# Side-chain preferences at a bacterial N-acetyltransferase interface

A lone tryptophan, set in a helix among hydrophobic side chains, distinguishes the site on a bacterial N-acetyltransferase against which a 75-residue minibinder is modelled here. All structures and binding outcomes described below are computed, not measured.

Target sequence: MPPRCCLQGNRVLLRPFSPDDITDDYISWLNDPQVVHFSNQRFHHHTEETCKKYLSSFRGTNHLFLKIVDRQNGLTVGTMTAYVSLHHQTVDMGILIGRRQAWGQGLGQDAWSTLMSWFLEEVKVRKATGGTIRSNLAMVRIMENSGMTLEAVRGGQELLEGKPQDLLYYAKFHASP

Starting binder: MEERISAMAKEAIRLLRILLFQFGPSPDSGQTADEIIEDAEKVAKQPGGTIKDLLERMKDKLPPEAYEALKNLAS

In silico complex, binder last:
């Protein structure tokens, strides 16, 4: 039986992120240029204080900030965000696999599919979305393998190493009865 | 009028699913999250049921932070 406040995937557990999860490892992920290469987080220096402030910004909202736990070794390997609009019945999702030793093992795919399916099938939102810049091929594959389709492109929206990058938006709708 | 109440009740139940994941049920409720959702759905489907009825039914089933979030949705 899964623990309280837990979503179980094939390889991961997703749980609410708590103040105790602001560890040296977590802070190091956010300051690691390779981890945040495709994220605007690369432009900021992250500290325990800024991480506490970010976590607190989720209190009193409909949004979720989650940790991703590897079921095989019990280690936290990353985080997810879910920005929920109840009025529009939508969720916009984000993911970071911060522990580099956990890369390439399908953990991001499992986490993404697990959370998206829970929102669409259990919470019953109408539409789940995610986005990334075009050159983030790993994230594009995660979204496509989860059954999402490309719905919009903002051409040349962001710069990566001085070069314009398209911003891609993917979506999946709840299946109609 | 009942359609608007039912639509608000459906929205409230979506939030309730999120809150039960985030916070868990109140320790004193004696109910699982699934049982609480089923109860909320029954209240929402009753003829003449109101969002006020739903809030009253959920009051002792959620931790205070979760209940306040549900209550704010209805205001």
């Amino acid at each position: 039986m899964p623990p309280r406040c837990c979503l179980q995937g094939n390889r991961v557990l997703l749980r609410p992120f708590s103040p105790d999860d602001i560890t040296d490892d977590y802070i190091s992920w956010l300051n690691d240029p390779q981890v945040v290469h495709f994220s605007n987080q690369r432009f900021h220096h992250h500290t325990e204080e800024t991480c506490k402030k970010y976590l607190s910004s989720f209190r009193g909202t409909n949004h979720l900030f989650l940790k991703i736990v590897d079921r095989q070794n019990g280690l936290t390997v990353g985080t997810m965000t879910a920005y929920v609009s109840l009025h529009h019945q939508t969720v916009d999702m984000g993911i970071l696999i911060g522990r580099r030793q956990a890369w390439g093992q399908g953990l991001g795919q499992d986490a993404w599919s697990t959370l998206m399916s829970w929102f669409l099938e259990e919470v019953k939102v109408r539409k789940a979305t995610g986005g990334t810049i075009r050159s983030n091929l790993a994230m594009v594959r995660i979204m496509e393998n989860s059954g999402m389709t490309l719905e919009a492109v903002r051409g040349g929206q962001e710069l990566l190493e001085g070069k314009p990058q398209d911003l891609l938006y993917y979506a999946k709708f709840h299946a109609s009865p | 009028m009942e359609e608007r109440i039912s639509a608000m009740a459906k929205e409230a139940i979506r939030l309730l699913r999120i809150l039960l994941f985030q916070f868990g049920p109140s320790p004193d409720s004696g109910q699982t999250a699934d049982e609480i959702i089923e109860d909320a759905e029954k209240v929402a489907k009753q003829p003449g049921g109101t969002i006020k009825d739903l809030l009253e039914r959920m009051k002792d089933k959620l931790p205070p932070e979760a209940y306040e979030a549900l209550k704010n949705l209805a205001s």

At the outset, binder helix 1 supplies the steady contacts. Its Phe21 lies against target Trp118 and neighbouring residues, its Ile18 meets target Leu64, Val84, Phe119 and Val123, and its Glu11 and Leu15 share target Leu86. Each round mutates the working design, meaning the best so far, and is compared with it.

## Helix 4 and the end of helix 1

In round 1, variant p.Ala69His is annotated as affinity-enhancing in the prediction. Ala69, on binder helix 4, has no lasting contact with the target, whereas histidine rests against target Gly60 and Thr61 and hydrogen-bonds to Asn62. Its polar ring plausibly reaches a loop too distant for alanine. His69 enters the working design.

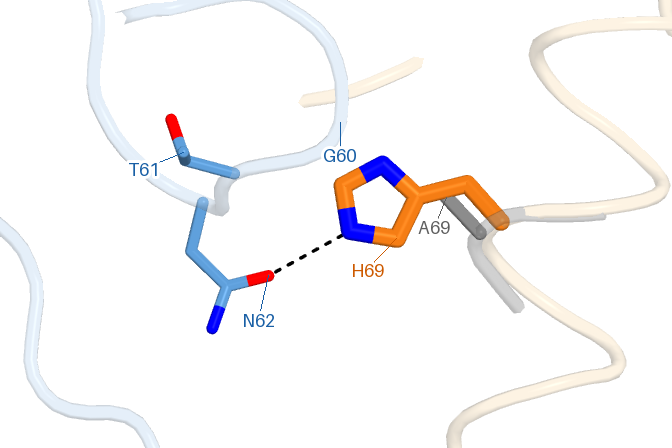
The p.Ala69His mutation, with the old side chain in gray, the new one in orange, and target Gly60, Thr61 and Asn62 in blue. Only one of the repeated predictions is pictured each time, with dashes for its possible hydrogen bonds; the text follows the consensus of the predictions, so the two can differ.

For p.Phe23Tyr in round 2, the model expects binding to hold. Either ring at this helix 1 position only grazes target Cys5, and the added hydroxyl finds no partner. Phe23 stays.

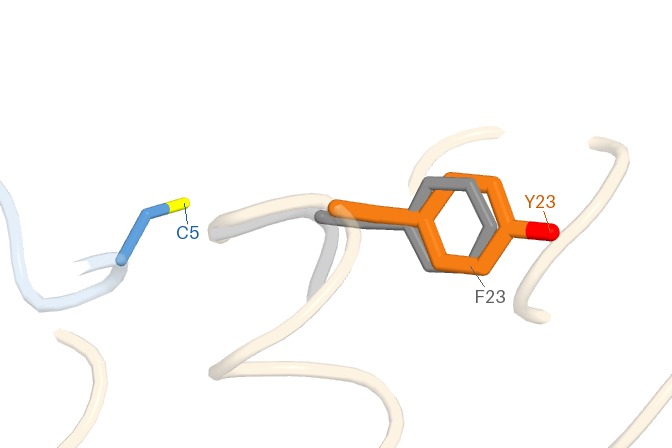
Binder p.Phe23Tyr beside target Cys5.

Round 3 concerns p.Glu65Trp, and predicted binding worsens. Glu65, on helix 4, brushes target Arg59, while tryptophan makes no persistent contact. The mutation may sacrifice a weak attraction between opposite charges without burying the large ring in return. It is discarded.

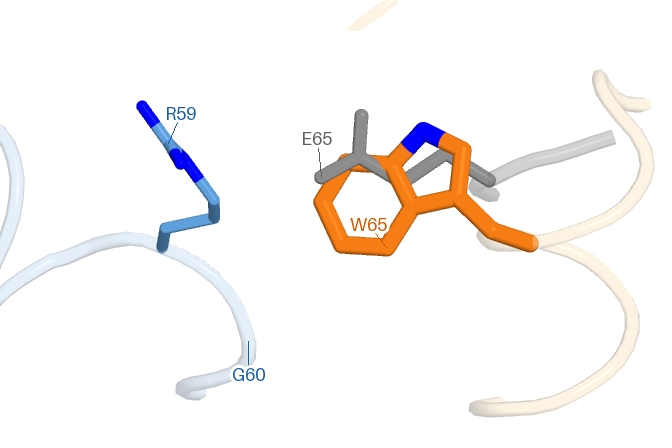
Binder p.Glu65Trp with target Arg59 and Gly60.

## Along helix 1

In round 4, p.Arg14Met is annotated as enhancing predicted affinity. Arg14 lies against target Gln89 and Val123, hydrogen-bonding to Gln89 and the Lys124 backbone. Methionine gives up those bonds but keeps the packing and adds target Leu86 and Val125, while binder Glu11 gains packing against target His87. A flexible nonpolar chain apparently suits this leucine- and valine-lined patch better than a charged one. Met14 is carried forward.

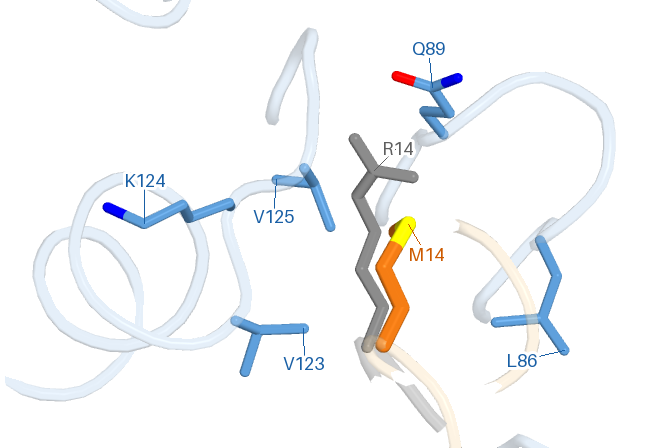
Binder p.Arg14Met among target Leu86, Gln89, Val123, Lys124 and Val125.

For p.Glu11Ile with p.Gln22Arg in round 5, binding is expected to fall. Ile11 retains target Leu86 but loses both packing and a hydrogen bond with His87. Arg22 keeps target Leu64, leaves Pro16 and bonds to the backbone of Phe58 and Thr61, while binder His69 loses its bond to target Asn62. The new bonds seem not to repay the losses, although neither mutation can be blamed individually. Both are dropped.

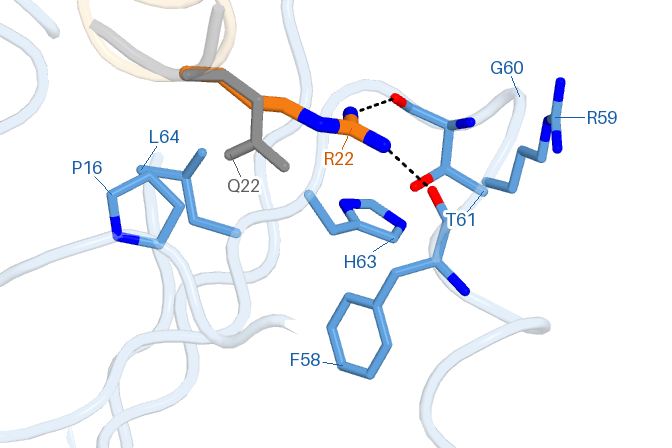
Binder p.Gln22Arg with target Pro16, Phe58, Thr61, Leu64 and nearby residues.

Round 6 returns to p.Phe23Tyr, now alongside Met14, and modelled binding again holds. Contact with target Cys5 remains marginal for both rings, and the working design is unchanged.

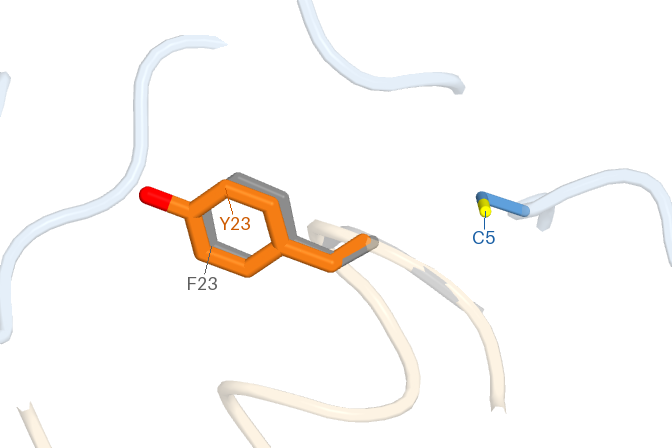
Target Cys5 and the binder's p.Phe23Tyr mutation.

## Helix 2 and the preceding loop

Variant p.Asp34Ala, in round 7, is predicted to be affinity-preserving. Neither side chain engages the target steadily from helix 2. Binder Met14 loses its contact with target Leu86 at no evident cost, and Asp34 is retained.

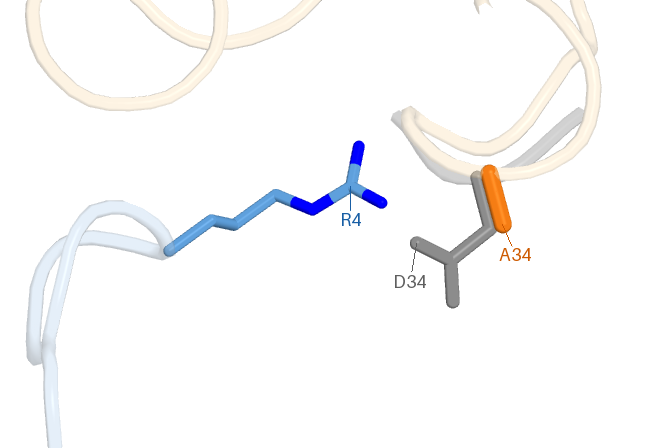
Binder p.Asp34Ala shown with target Arg4.

For p.Gly24Ile in round 8, the model expects binding to fall. The loop glycine skims target Cys5; isoleucine instead leans on target Pro3, and binder Ile18 parts from target Phe119. A branched residue may restrict the loop and disturb the seating of helix 1, trading a central contact for a peripheral one. Gly24 stays.

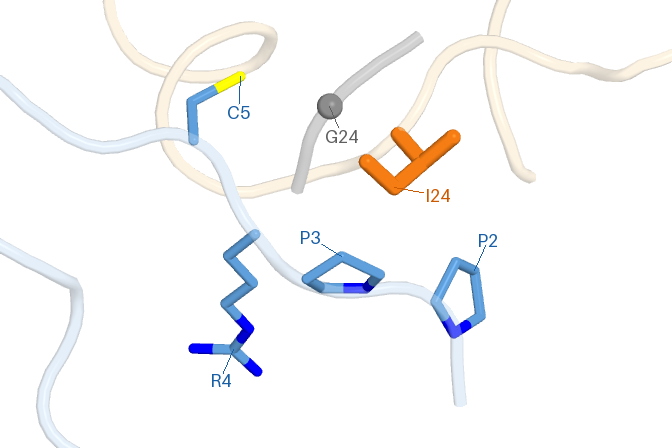
Binder p.Gly24Ile alongside target Pro2, Pro3, Arg4 and Cys5.

Round 9 pairs p.Pro25Asp with p.Asp34Tyr, and computed binding worsens. In the loop, Asp25 turns a glancing contact with target Arg4 into a salt bridge, and binder Leu73 gains packing against target Leu86. Position 34 still makes no steady contact. These gains do not explain the decline; losing proline's rigidity might, but the mutations are not tested separately. Neither is kept.

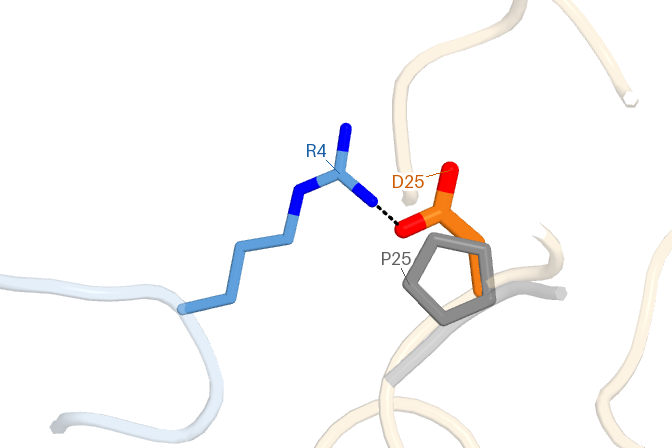
Binder p.Pro25Asp beside target Arg4.

In round 10, the prediction annotates p.Ala33Ser as affinity-preserving. This helix 2 position has no stable target partner with or without the hydroxyl, and the working design keeps alanine.

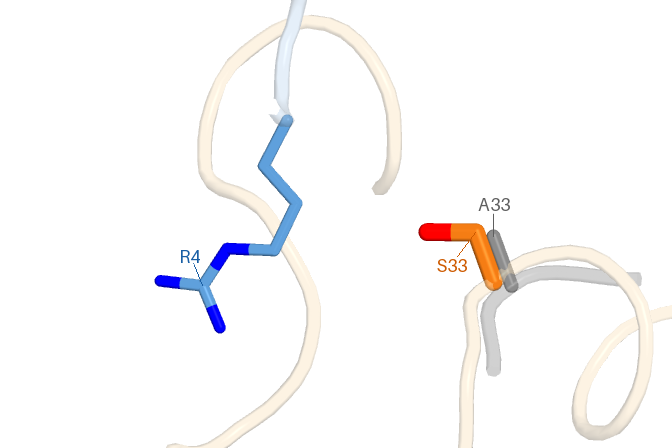
Binder p.Ala33Ser, with target Arg4 in view.

## The central face of helix 1

For p.Phe21Met with p.Gln46Asn in round 11, binding is expected to hold. Phe21 contacts target Cys5, Cys6, Leu7, Arg15, Pro16, Leu64, Leu66 and Trp118. Methionine keeps only the cysteines, Leu7 and Trp118, while binder loop position 46 has no steady contact in either form. Nonpolar coverage of this part of the pocket may therefore suffice. The pair is not adopted.

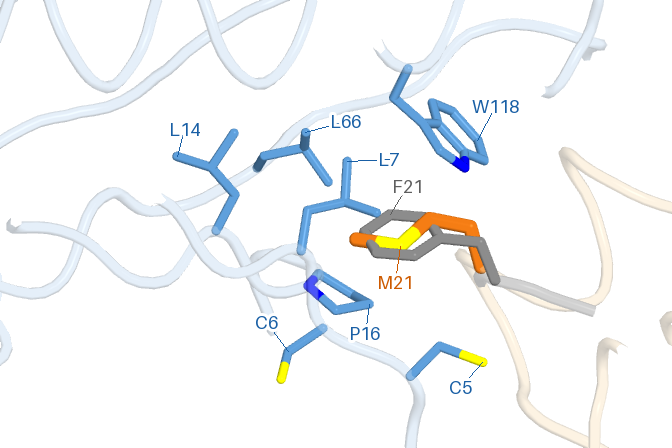
Binder p.Phe21Met among target Cys5, Cys6, Leu7, Leu14, Pro16, Leu66 and Trp118.

Round 12 concerns p.Leu15Gly with p.Gln22Met, and predicted binding worsens. Glycine all but loses the contact that Leu15 makes with target Leu86, whereas Met22 meets target Pro16 and Leu64 as glutamine does. Binder Leu73 gains target Leu86, but binder Ile18 loses target Phe119. Glycine, which removes packing and tends to destabilize helices, is a reasonable suspect, though its effect is not isolated. Both mutations are set aside.

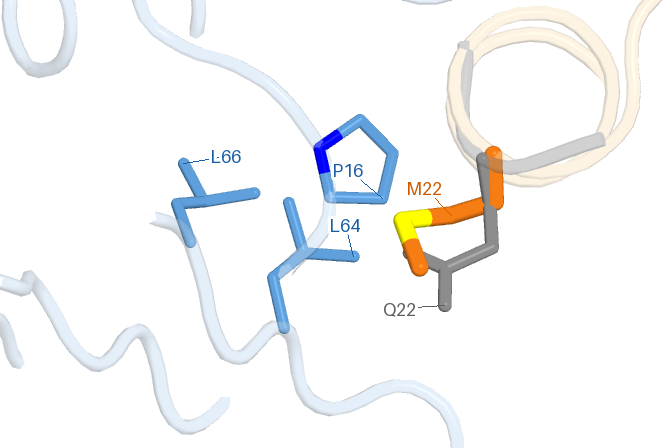
Binder p.Gln22Met with target Pro16, Leu64 and Leu66.

In round 13, the variant combining p.Ala7Pro and p.Arg17Lys is modelled as affinity-enhancing. Position 7, early in helix 1, has no steady target contact before or after. Lys17 preserves arginine's packing against target Glu122 and Val123 and its hydrogen bond to the Glu122 backbone, but lacks the salt bridge to that residue. The contacts do not account for the gain, and neither mutation can claim it alone. Both join the working design.

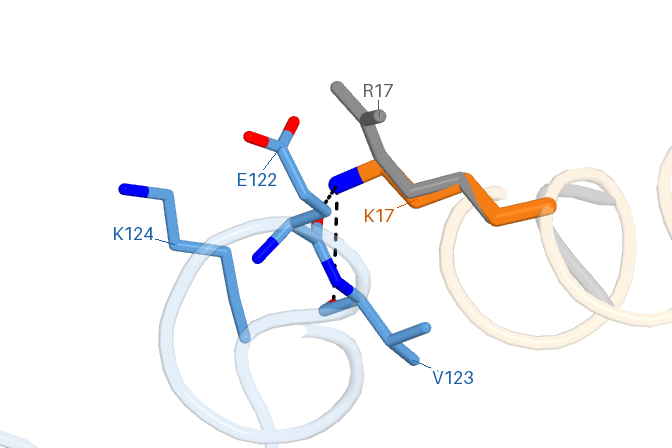
Binder p.Arg17Lys beside target Glu122, Val123 and Lys124.

For p.Phe21Arg with p.Leu73Ile in round 14, the model expects binding to fall sharply. Arg21 hydrogen-bonds to the backbone of target Cys6 but retains only Leu7 and Trp118 from phenylalanine's broad packing. On helix 4, Ile73 scarcely reaches target Leu86, against which leucine rests, and binder Gln22 loses target Pro16. A charge in a largely nonpolar pocket is the likeliest cause, although Ile73 may contribute. Neither mutation is retained.

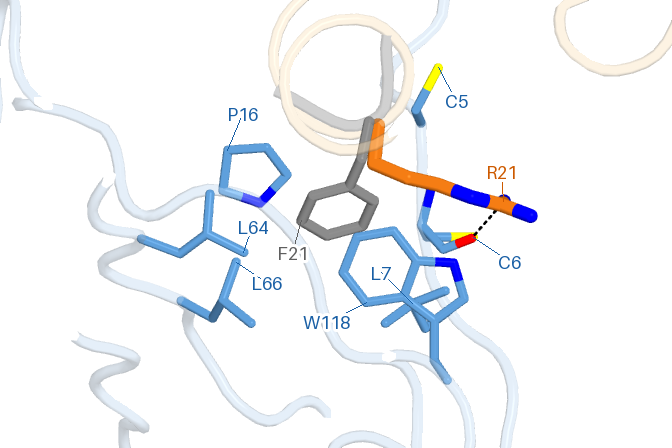
Binder p.Phe21Arg among target Cys5, Cys6, Leu7, Pro16, Leu64, Leu66 and Trp118.

## Around target Leu86

Round 15 introduces p.Glu11Arg, and computed binding holds. On helix 1, arginine lies against target Leu86 and His87 as glutamate does, but without the hydrogen bond to His87. Tolerance of reversed charge suggests that packing by a long side chain matters more here than that bond. Glu11 remains.

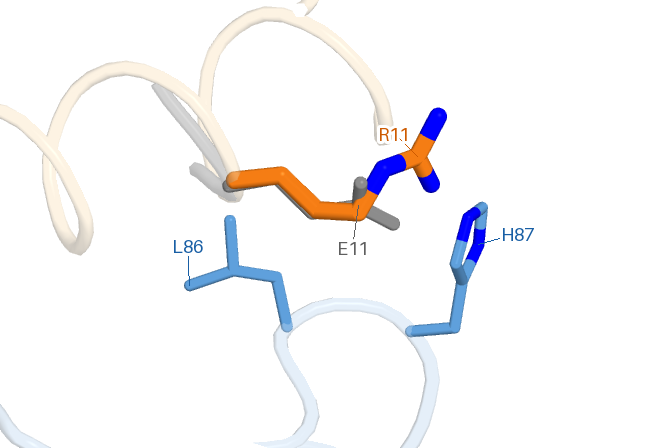
Binder p.Glu11Arg with target Leu86 and His87.

Variant p.Leu73Glu, in round 16, is annotated as preserving predicted affinity. Leucine's packing against target Leu86 gives way to faint contacts with target Asn62 and Leu86, and binder Met14 also loses Leu86. Position 73 thus appears permissive, which points further towards Arg21 as the liability in round 14. Leu73 stays.

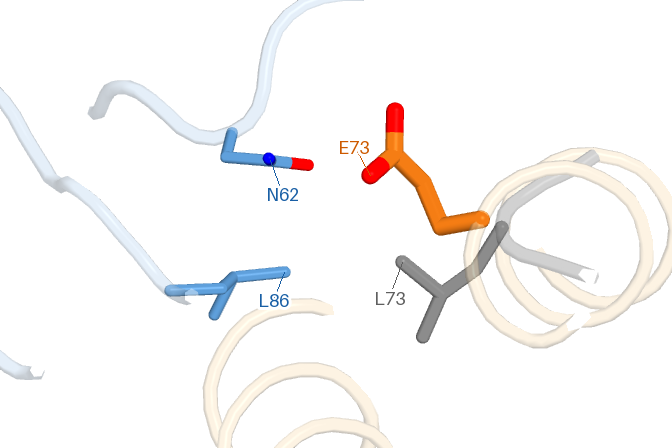
Binder p.Leu73Glu near target Asn62 and Leu86.

For p.Ile18Leu in round 17, the model expects binding to hold. Both isomers reach target Val84 and Phe119 from helix 1, but leucine exchanges target Leu64 for Trp118 and Val123, and binder Gln22 also loses Leu64. One set of hydrophobic contacts seems to substitute for another, and Ile18 is kept.

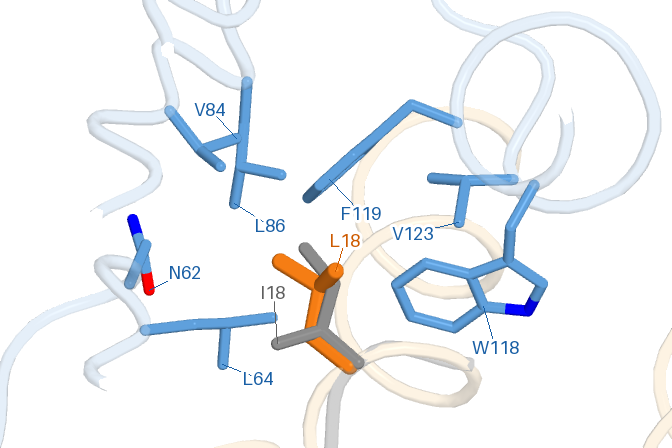
Binder p.Ile18Leu with target Leu64, Val84, Trp118, Phe119, Val123 and their neighbours.

## The interface as a whole

The best design overall emerges from round 13 and carries p.Ala7Pro, p.Arg14Met, p.Arg17Lys and p.Ala69His. Its predicted binding is far better than that of the starting binder, and its interface is modelled with confidence.

Final binder: MEERISPMAKEAIMLLKILLFQFGPSPDSGQTADEIIEDAEKVAKQPGGTIKDLLERMKDKLPPEAYEHLKNLAS

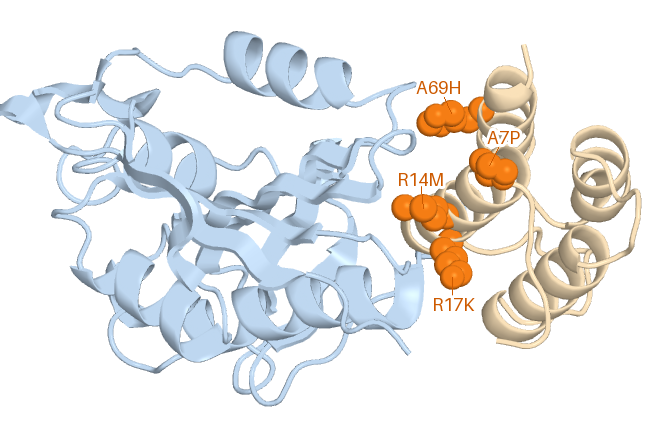
The final complex, with the target in pale blue, the binder in pale orange and side chains that differ from the start as orange spheres.

The predictions favor a binder whose helix 1 presents a hydrophobic face. At binder position 21, that means phenylalanine, or apparently methionine, against target Leu7 and Trp118. Position 18 accepts isoleucine or leucine against target Val84 and Phe119, and position 14 prefers methionine to arginine beside target Val123 and Val125. Binder Leu15 is probably worth preserving against target Leu86.

Around this face, the favored side chains are polar and long enough to pack. Binder His69 reaches the target loop from Gly60 to Asn62, and position 11 takes glutamate or arginine against target Leu86 and His87. Binder Lys17 meets the backbone of target Glu122, though its advantage is seen only together with Pro7. Gln22 remains the cautious choice, since its replacements appear only in pairs that fare worse.

The predictions give little reason to alter binder positions 23, 33, 34 or 73. They disfavor tryptophan at 65 and isoleucine at 24 and, on the less direct evidence of paired mutations, glycine at 15, aspartate at 25 and above all arginine at 21. On this target, a new hydrogen bond or salt bridge is no assurance of better predicted binding, especially when existing nonpolar packing is lost along the way.